# Nanobody replacements against a bacterial nucleotidyltransferase

The target was a bacterial nucleotidyltransferase.

Target sequence: MNRRDVLSEIRNLKLPAGEYIVVGGAALAARGIRDTDDIDIVVTQSLFAELERAGWALKIRPNGKPGLHRGRVEAYLDVNCGDFERSTPWLLAHAELVDEIPVIDLETLARFKAGYGREKDVQDLRLIAKHLLMKDAAGEGAA

Starting nanobody, numbered sequentially along the chain: DVQLQASGGGSVQAGGSLRLSCVASQNLSINYMRGWYRQVPGSQRERVALIIGNFTEAAGSVEGRFTISRDNAKNSIYLQMNNLKPEDSAVYYCRATLDGVYWGQGTQVTVSS

Predicted starting complex, target first:
């Protein structure tokens, strides 16, 4: 899924504003940095309950916490990895809008990926750093 | 609360070199995004170079001329600036992210032609 696919898929979910944020590889795809195979979102407790009632399939993560999935979309209450934590209210308050879609900021995403430390996360850190350092990139560092 | 102290700025002629230092008041973990930024009066701060864990990268405008490094035993990061140009003249700030964003006070770099 490229930028267009990710943004279209999220819009078709018609999720309530202020209740979710796009994270992981989908956050990179939404910015045109790389493609992704799936869409990870962090949601409020209220939205999580709503999605479960709407028939999203329950999946228990390796850390024992619940997740929900439908197709390529996975919903979590948090993405904390033990070494780096950000509360869901904090993530929602600091979301960046990409074509009106709330997406995790790249600095926070980079910190999560540095905490995970897998080879693919290191590759993503390079892409994020190059994107953040592009002086002529539209909207980079703009206030 | 983290405090950052930047130093090493000064005046130099074009083609010269400077080494900036930034000392943190506490140990920085591998999970911190650390970096050097610069600002010319009337403009926004721009990113110059970044560290995340063992990964480092510099902006395209300074690639091959500027190198960011760290010494975790000294709670320090550095910016080696070689082949300086007048357009590199700015206030340079170090930045670290922990439970919040922390900035150094800045150090002036002035490059004369």
């Amino acid at each position: 899924m490229n930028r267009r696919d990710v943004l279209s898929e999220i819009r078709n979910l018609k999720l309530p504003a202020g209740e979710y944020i796009v994270v992981g590889g989908a956050a990179l795809a939404a910015r045109g940095i790389r493609d992704t195979d799936d869409i990870d979102i962090v949601v409020t407790q209220s939205l999580f309950a709503e999605l479960e009632r709407a028939g999203w399939a329950l999946k228990i993560r390796p850390n024992g916490k619940p997740g929900l999935h439908r197709g390529r979309v996975e919903a979590y209450l948090d993405v904390n990895c033990g070494d780096f934590e950000r509360s869901t209210p904090w993530l929602l308050a600091h979301a960046e809008l990409v074509d009106e879609i709330p997406v995790i900021d790249l600095e926070t995403l980079a910190r999560f990926k540095a905490g995970y430390g897998r080879e693919k996360d290191v590759q993503d850190l390079r892409l994020i750093a190059k994107h953040l350092l592009m002086k002529d990139a539209a909207g980079e560092g703009a206030a | 609360d983290v405090q950052l102290q930047a130093s090493g700025g000064g005046s130099v002629q074009a083609g010269g070199s400077l080494r900036l230092s930034c000392v943190a008041s506490q140990n920085l973990s591998i999970n911190y995004m650390r970096g050097w930024y610069r600002q010319v009066p009337g403009s926004q701060r721009e990113r110059v170079a970044l560290i995340i864990g063992n990964f480092t990268e510099a902006a395209g405008s300074v690639e091959g001329r500027f190198t960011i490094s760290r010494d975790n035993a000294k709670n320090s990061i550095y910016l080696q600036m070689n082949n300086l140009k007048p357009e590199d003249s700015a206030v340079y700030y170090c930045r670290a992210t922990l439970d919040g964003v922390y900035w150094g006070q800045g150090t002036q770099v002035t490059v004369s032609s």

All structures and outcomes here were predicted by a model, and nothing was measured in a lab.

## 1. Position 33

With arginine in place of Met33 in the binder's CDR1, the interface was plausibly far less stable. Methionine had packed against the target's Glu107. Arginine might seem a natural partner for that acid, but the model could not place this candidate reliably. Perhaps the spot had no room for a long, charged side chain. The starting design remained the incumbent.

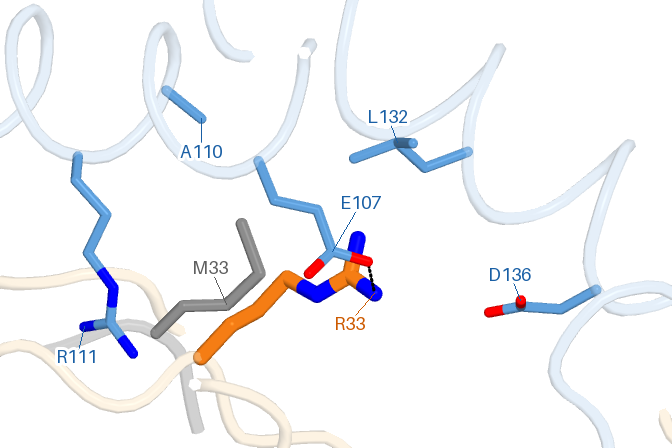
Arginine in place of Met33, with the old side chain gray, the new one orange, and target residues including Glu107 and Arg111 blue. Only one of the repeated predictions is pictured each time, with dashes for its possible hydrogen bonds; a bond that most other predictions lack is treated as absent in the text.

## 2. Position 54

Arginine in place of Asn54, in CDR2, was expected to raise affinity. Neither side chain held a consistent contact, so any explanation was indirect. Nearby, the binder's Glu57 gained a salt bridge to the target's Arg126, and its Phe55 traded the target's Ala129 for Val122. The loop may have settled more favorably, although the binder's Asn31 and Arg47 lost polar contacts. This candidate became the incumbent.

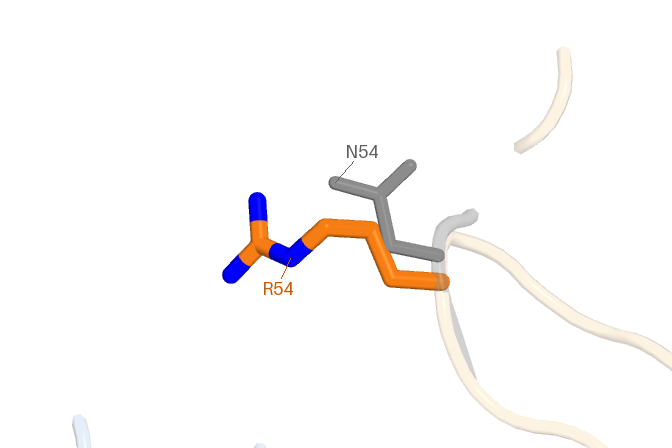
Arginine in place of Asn54, with no target residue near enough to draw.

## 3. Position 98

For aspartate in place of Leu98, in CDR3, the model expected binding to fall. Leucine had only grazed the target's Arg86. Aspartate formed a salt bridge with the target's Arg111 and backbone hydrogen bonds to both arginines, which made the contacts a poor guide to the result. One possibility was that stripping water from the carboxylate cost more than the pairing repaid. Leu98 stayed.

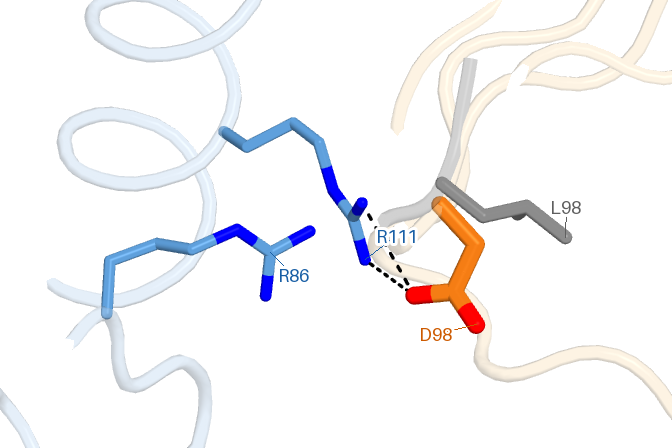
Aspartate in place of Leu98, with the target's Arg86 and Arg111.

## 4. Position 55

With valine in place of Phe55, in CDR2, predicted binding probably improved. Phenylalanine had rested on the target's Val122 and Leu125, whereas valine sat against Leu125 and Arg126. A compact, branched side chain may have fitted this helical surface more easily than a ring. The new incumbent carried Arg54 and Val55.

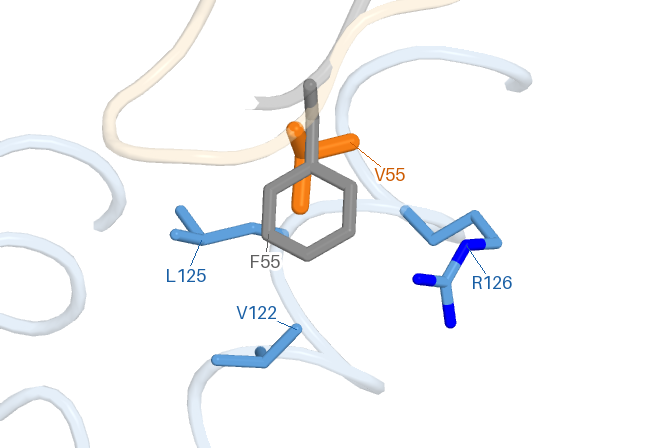
Valine in place of Phe55, with the target's Val122, Leu125 and Arg126.

## 5. Positions 50 and 97

With tyrosine in place of Leu50 in CDR2 and phenylalanine in place of Thr97 in CDR3, the interface was plausibly far more stable. Tyrosine kept leucine's partners, the target's Leu132 and Leu133. Phenylalanine exchanged threonine's hydrogen bond to the target's Glu107 for packing against Glu107 and Thr108, and the binder's Asn31 and Ile52 both gained contact with the target's Ala114.

Even a charged residue like glutamate offers carbons for a ring to cover, so broader packing may have outweighed the lost bond. This candidate alone could not divide the credit, and both replacements entered the incumbent.

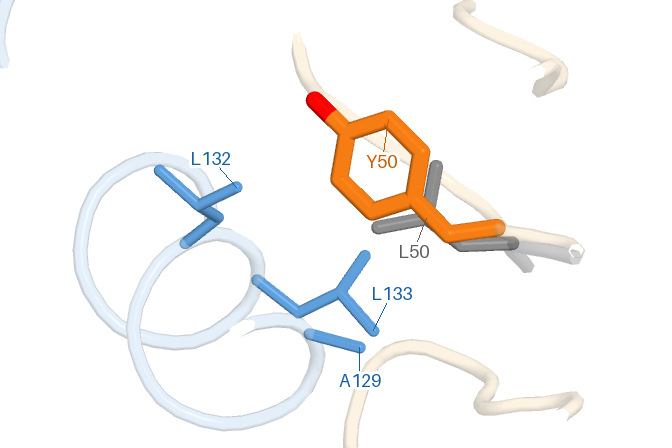
Tyrosine in place of Leu50, with the target's Ala129, Leu132 and Leu133.

## 6. Positions 58 and 98

Serine in place of Ala58 in CDR2, together with aspartate in place of Leu98, was expected to lower affinity. Serine, like alanine, merely brushed the target's Leu133. Aspartate kept the backbone hydrogen bond to the target's Arg86, packed against Phe84 and Arg111, and formed a salt bridge with the latter, while the binder's Tyr32 lost its packing on Arg111. Candidate 3 made aspartate the likelier cause. Neither replacement was kept.

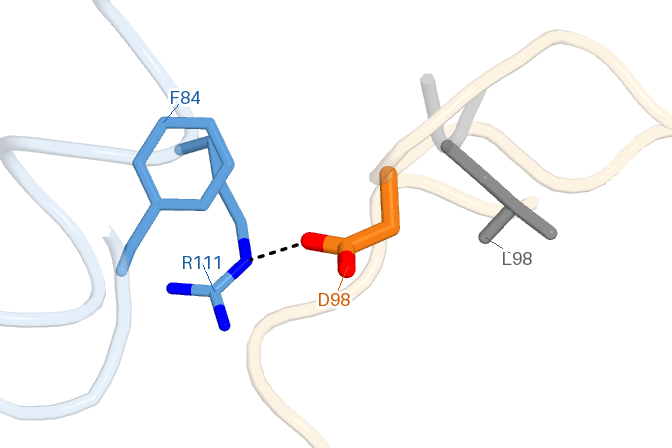
Aspartate in place of Leu98, with the target's Phe84 and Arg111.

## 7. Positions 54 and 95

For leucine in place of Arg54 and asparagine in place of Arg95 in CDR3, the model expected binding to fall sharply. In the incumbent, Arg54 had by now formed a salt bridge with the target's Glu119 and packed on Val122, while Arg95 paired with the target's Glu107. Neither newcomer held a steady contact.

The binder's Arg34 and Arg47 paired with Glu107 instead, but Arg34 also came close to the like-charged Arg111 of the target. Losing the original charge pairs probably mattered, though their separate shares were unknown. The incumbent stood.

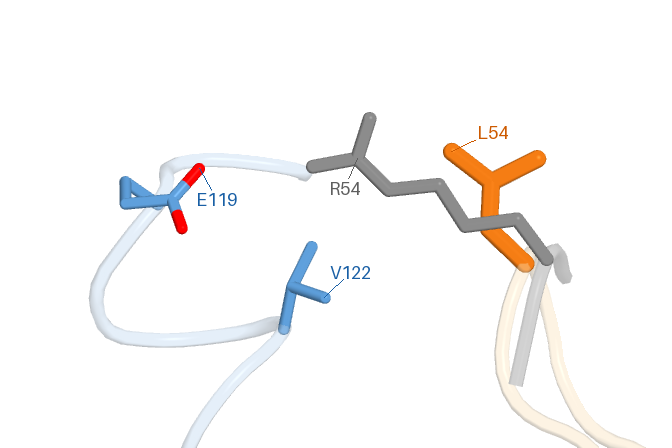
Leucine in place of Arg54, with the target's Glu119 and Val122.

## 8. Positions 52 and 95

With glutamine in place of Ile52 in CDR2 and phenylalanine in place of Arg95, predicted binding probably deteriorated severely, and no trustworthy arrangement of the complex emerged. Isoleucine had covered the target's Ala110, Ala114 and Leu125, a nonpolar patch with little to offer an amide. Phenylalanine could not reproduce the salt bridge to the target's Glu107. Either change could have been responsible, and both were dropped.

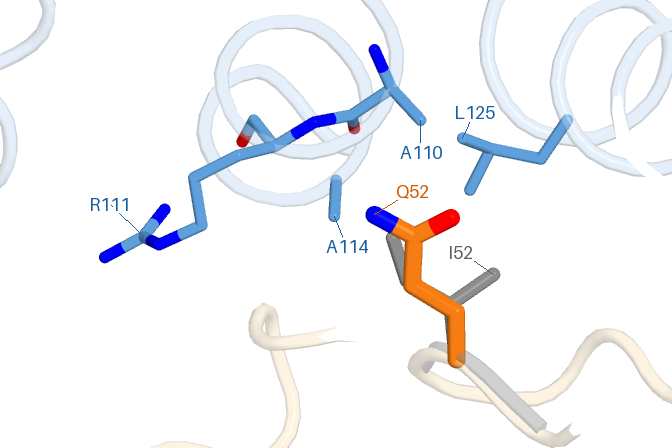
Glutamine in place of Ile52, overlaid on the earlier design's pose, with the target's Ala110, Arg111, Ala114 and Leu125.

## 9. Position 98

With aspartate in place of Leu98, now alone on the current incumbent, the interface was plausibly less stable. Both residues made the same backbone hydrogen bond to the target's Arg86, and this time aspartate formed no salt bridge. The binder's Tyr37 and Arg95 picked up the target's Glu140. These contacts did not explain the decline, but aspartate had now fared worse with or without a charge partner. Leucine was retained.

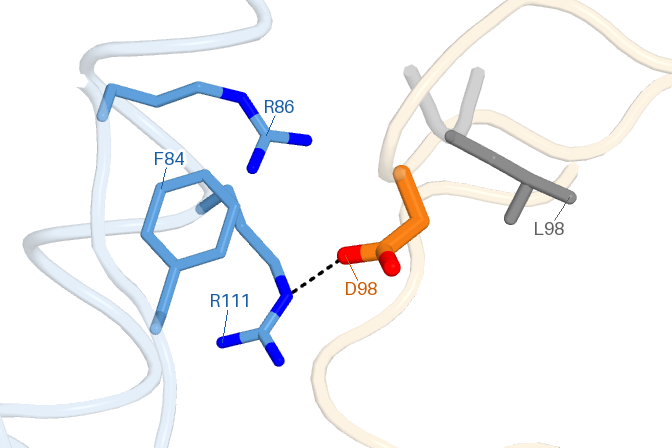
Aspartate in place of Leu98, with the target's Phe84, Arg86 and Arg111.

## 10. Position 58

Serine in place of Ala58, by itself, was expected to leave affinity about intact. Both small residues just skimmed the target's Leu133, and the binder's Arg47 lost its packing on the target's Leu132 at no evident cost. This supported aspartate as the liability in candidate 6. The incumbent was unchanged.

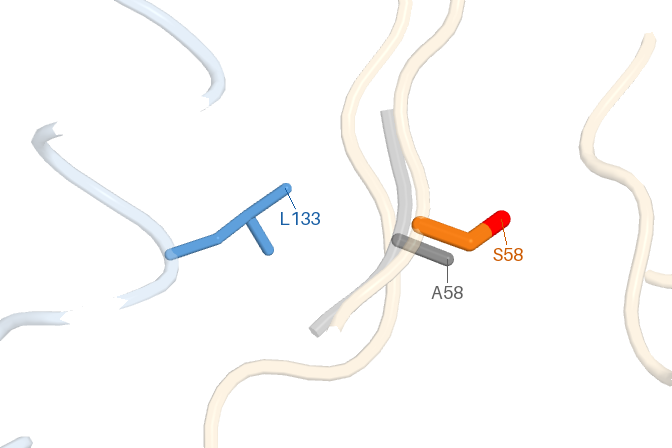
Serine in place of Ala58, with the target's Leu133.

## 11. Positions 33 and 53

For leucine in place of Met33 and serine in place of Gly53 in CDR2, the model expected binding to hold. Methionine had packed on the target's Glu107 and Leu132, and leucine kept only Glu107. Serine lightly touched the target's Ala114 and Leu125, where glycine had made no steady contact. Barring offsetting effects, position 33 seemed to accept another hydrophobic residue much more readily than arginine. Neither replacement was adopted.

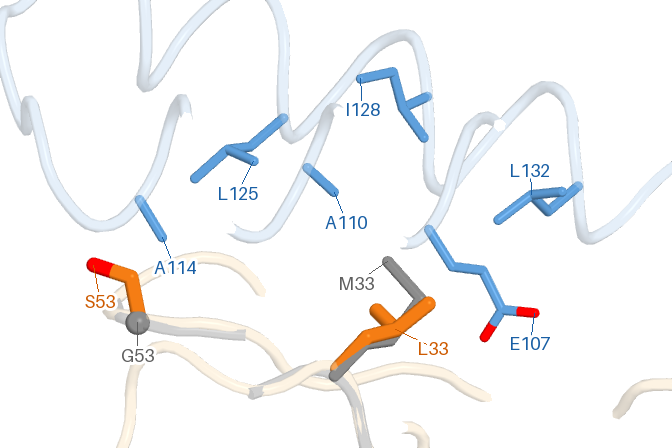
Leucine in place of Met33 and serine in place of Gly53, with target residues including Glu107, Ala114, Leu125 and Leu132.

## 12. Position 50

With leucine in place of Tyr50, predicted binding probably persisted unchanged. Leucine covered the target's Leu132 and Leu133, as tyrosine had, and also reached Ala129. Since this reversal undid half of candidate 5 at little cost, Phe97 appeared to be the main source of that large gain. The incumbent kept tyrosine.

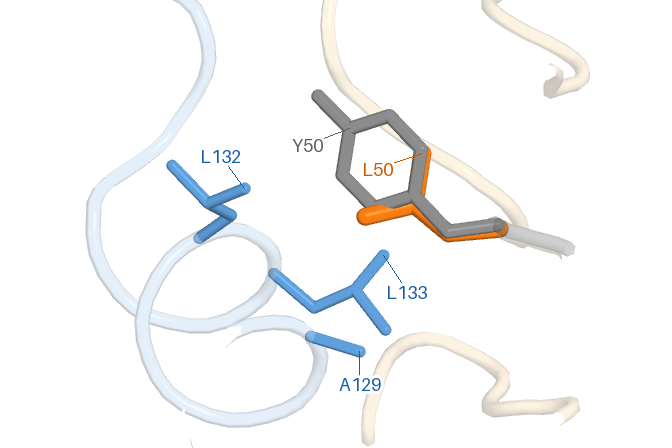
Leucine in place of Tyr50, with the target's Ala129, Leu132 and Leu133.

## 13. Position 57

With tyrosine in place of Glu57, in CDR2, the interface was plausibly far less stable. Glutamate had packed against the target's Arg126, Ala129 and Lys130 and formed a salt bridge with Arg126. Tyrosine kept Ala129 and Lys130 and added Leu133, but lost Arg126 altogether. Extra packing apparently could not replace a negative charge beside these basic residues. Glu57 stayed.

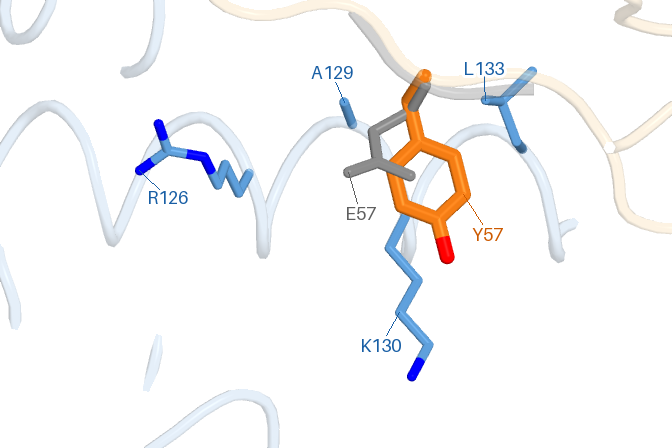
Tyrosine in place of Glu57, with the target's Arg126, Ala129, Lys130 and Leu133.

## 14. Position 29

Histidine in place of Ser29, in CDR1, was expected to leave affinity much as it was. Serine had scarcely met the target's Arg111. Histidine formed a hydrogen bond with the target's Asp83, and the binder's Asn31 gained one to the backbone of the target's Ala114. At the edge of an interface, such bonds may do little more than replace bonds to water. The incumbent remained.

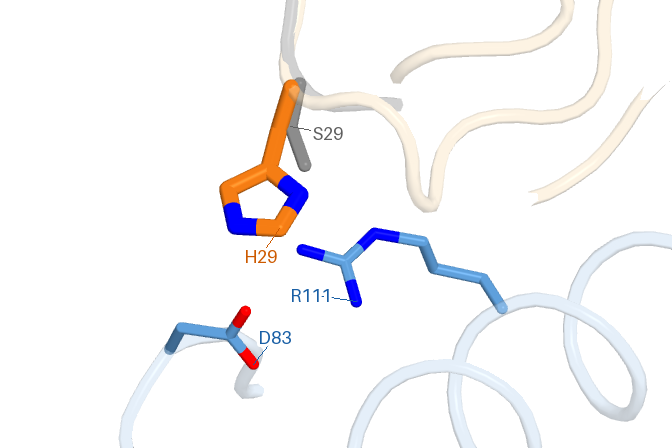
Histidine in place of Ser29, with the target's Asp83 and Arg111.

## 15. Position 50

For tryptophan in place of Tyr50, the model expected binding to fall steeply. Tryptophan still packed on the target's Leu132 and Leu133 and extended to Glu107, but the binder's Glu57 lost its packing against the target's Arg126. As leucine and tyrosine had both been accommodated, the bulkier indole may have exceeded the available space and disturbed its neighbors. It was not kept.

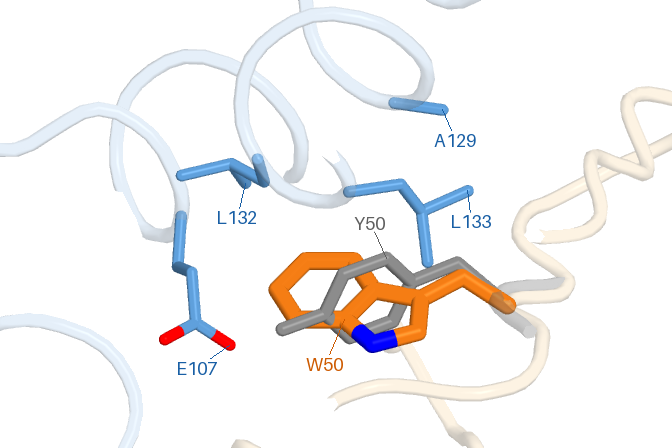
Tryptophan in place of Tyr50, with the target's Glu107, Ala129, Leu132 and Leu133.

## What the predictions favored

The best design was candidate 5, carrying Tyr50, Arg54, Val55 and Phe97. It had a confidently modelled interface and was predicted to bind far better than the starting nanobody.

Its sequence: DVQLQASGGGSVQAGGSLRLSCVASQNLSINYMRGWYRQVPGSQRERVAYIIGRVTEAAGSVEGRFTISRDNAKNSIYLQMNNLKPEDSAVYYCRAFLDGVYWGQGTQVTVSS

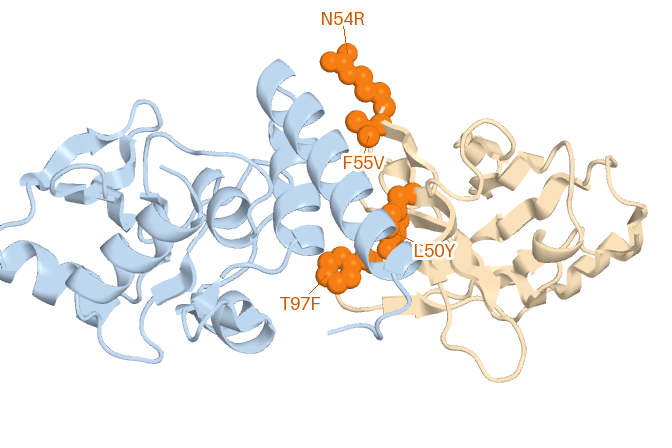
The whole final complex, with the target pale blue, the binder pale orange, and side chains that differ from the start as orange spheres.

The predictions favored fitted hydrophobic packing on the target's helices. On the binder, that meant phenylalanine at 97 over the target's Glu107 and Thr108, valine at 55 against Leu125 and Arg126, and leucine or tyrosine at 50 on Leu132 and Leu133. Methionine, or probably leucine, suited position 33. Ile52 looked well matched to the target's Ala110, Ala114 and Leu125, though it was never changed alone.

They also favored complementary charges: the binder's Glu57 with the target's Arg126, Arg54 with Glu119, and Arg95 with Glu107, the last supported only by double replacements. The changes tried at binder positions 29, 53 and 58 offered little.

The replacements to avoid, by these predictions, were arginine at 33, tryptophan at 50, tyrosine at 57 and aspartate at 98, along with both pairs that removed Arg95. An added salt bridge or hydrogen bond was not enough by itself to improve predicted binding.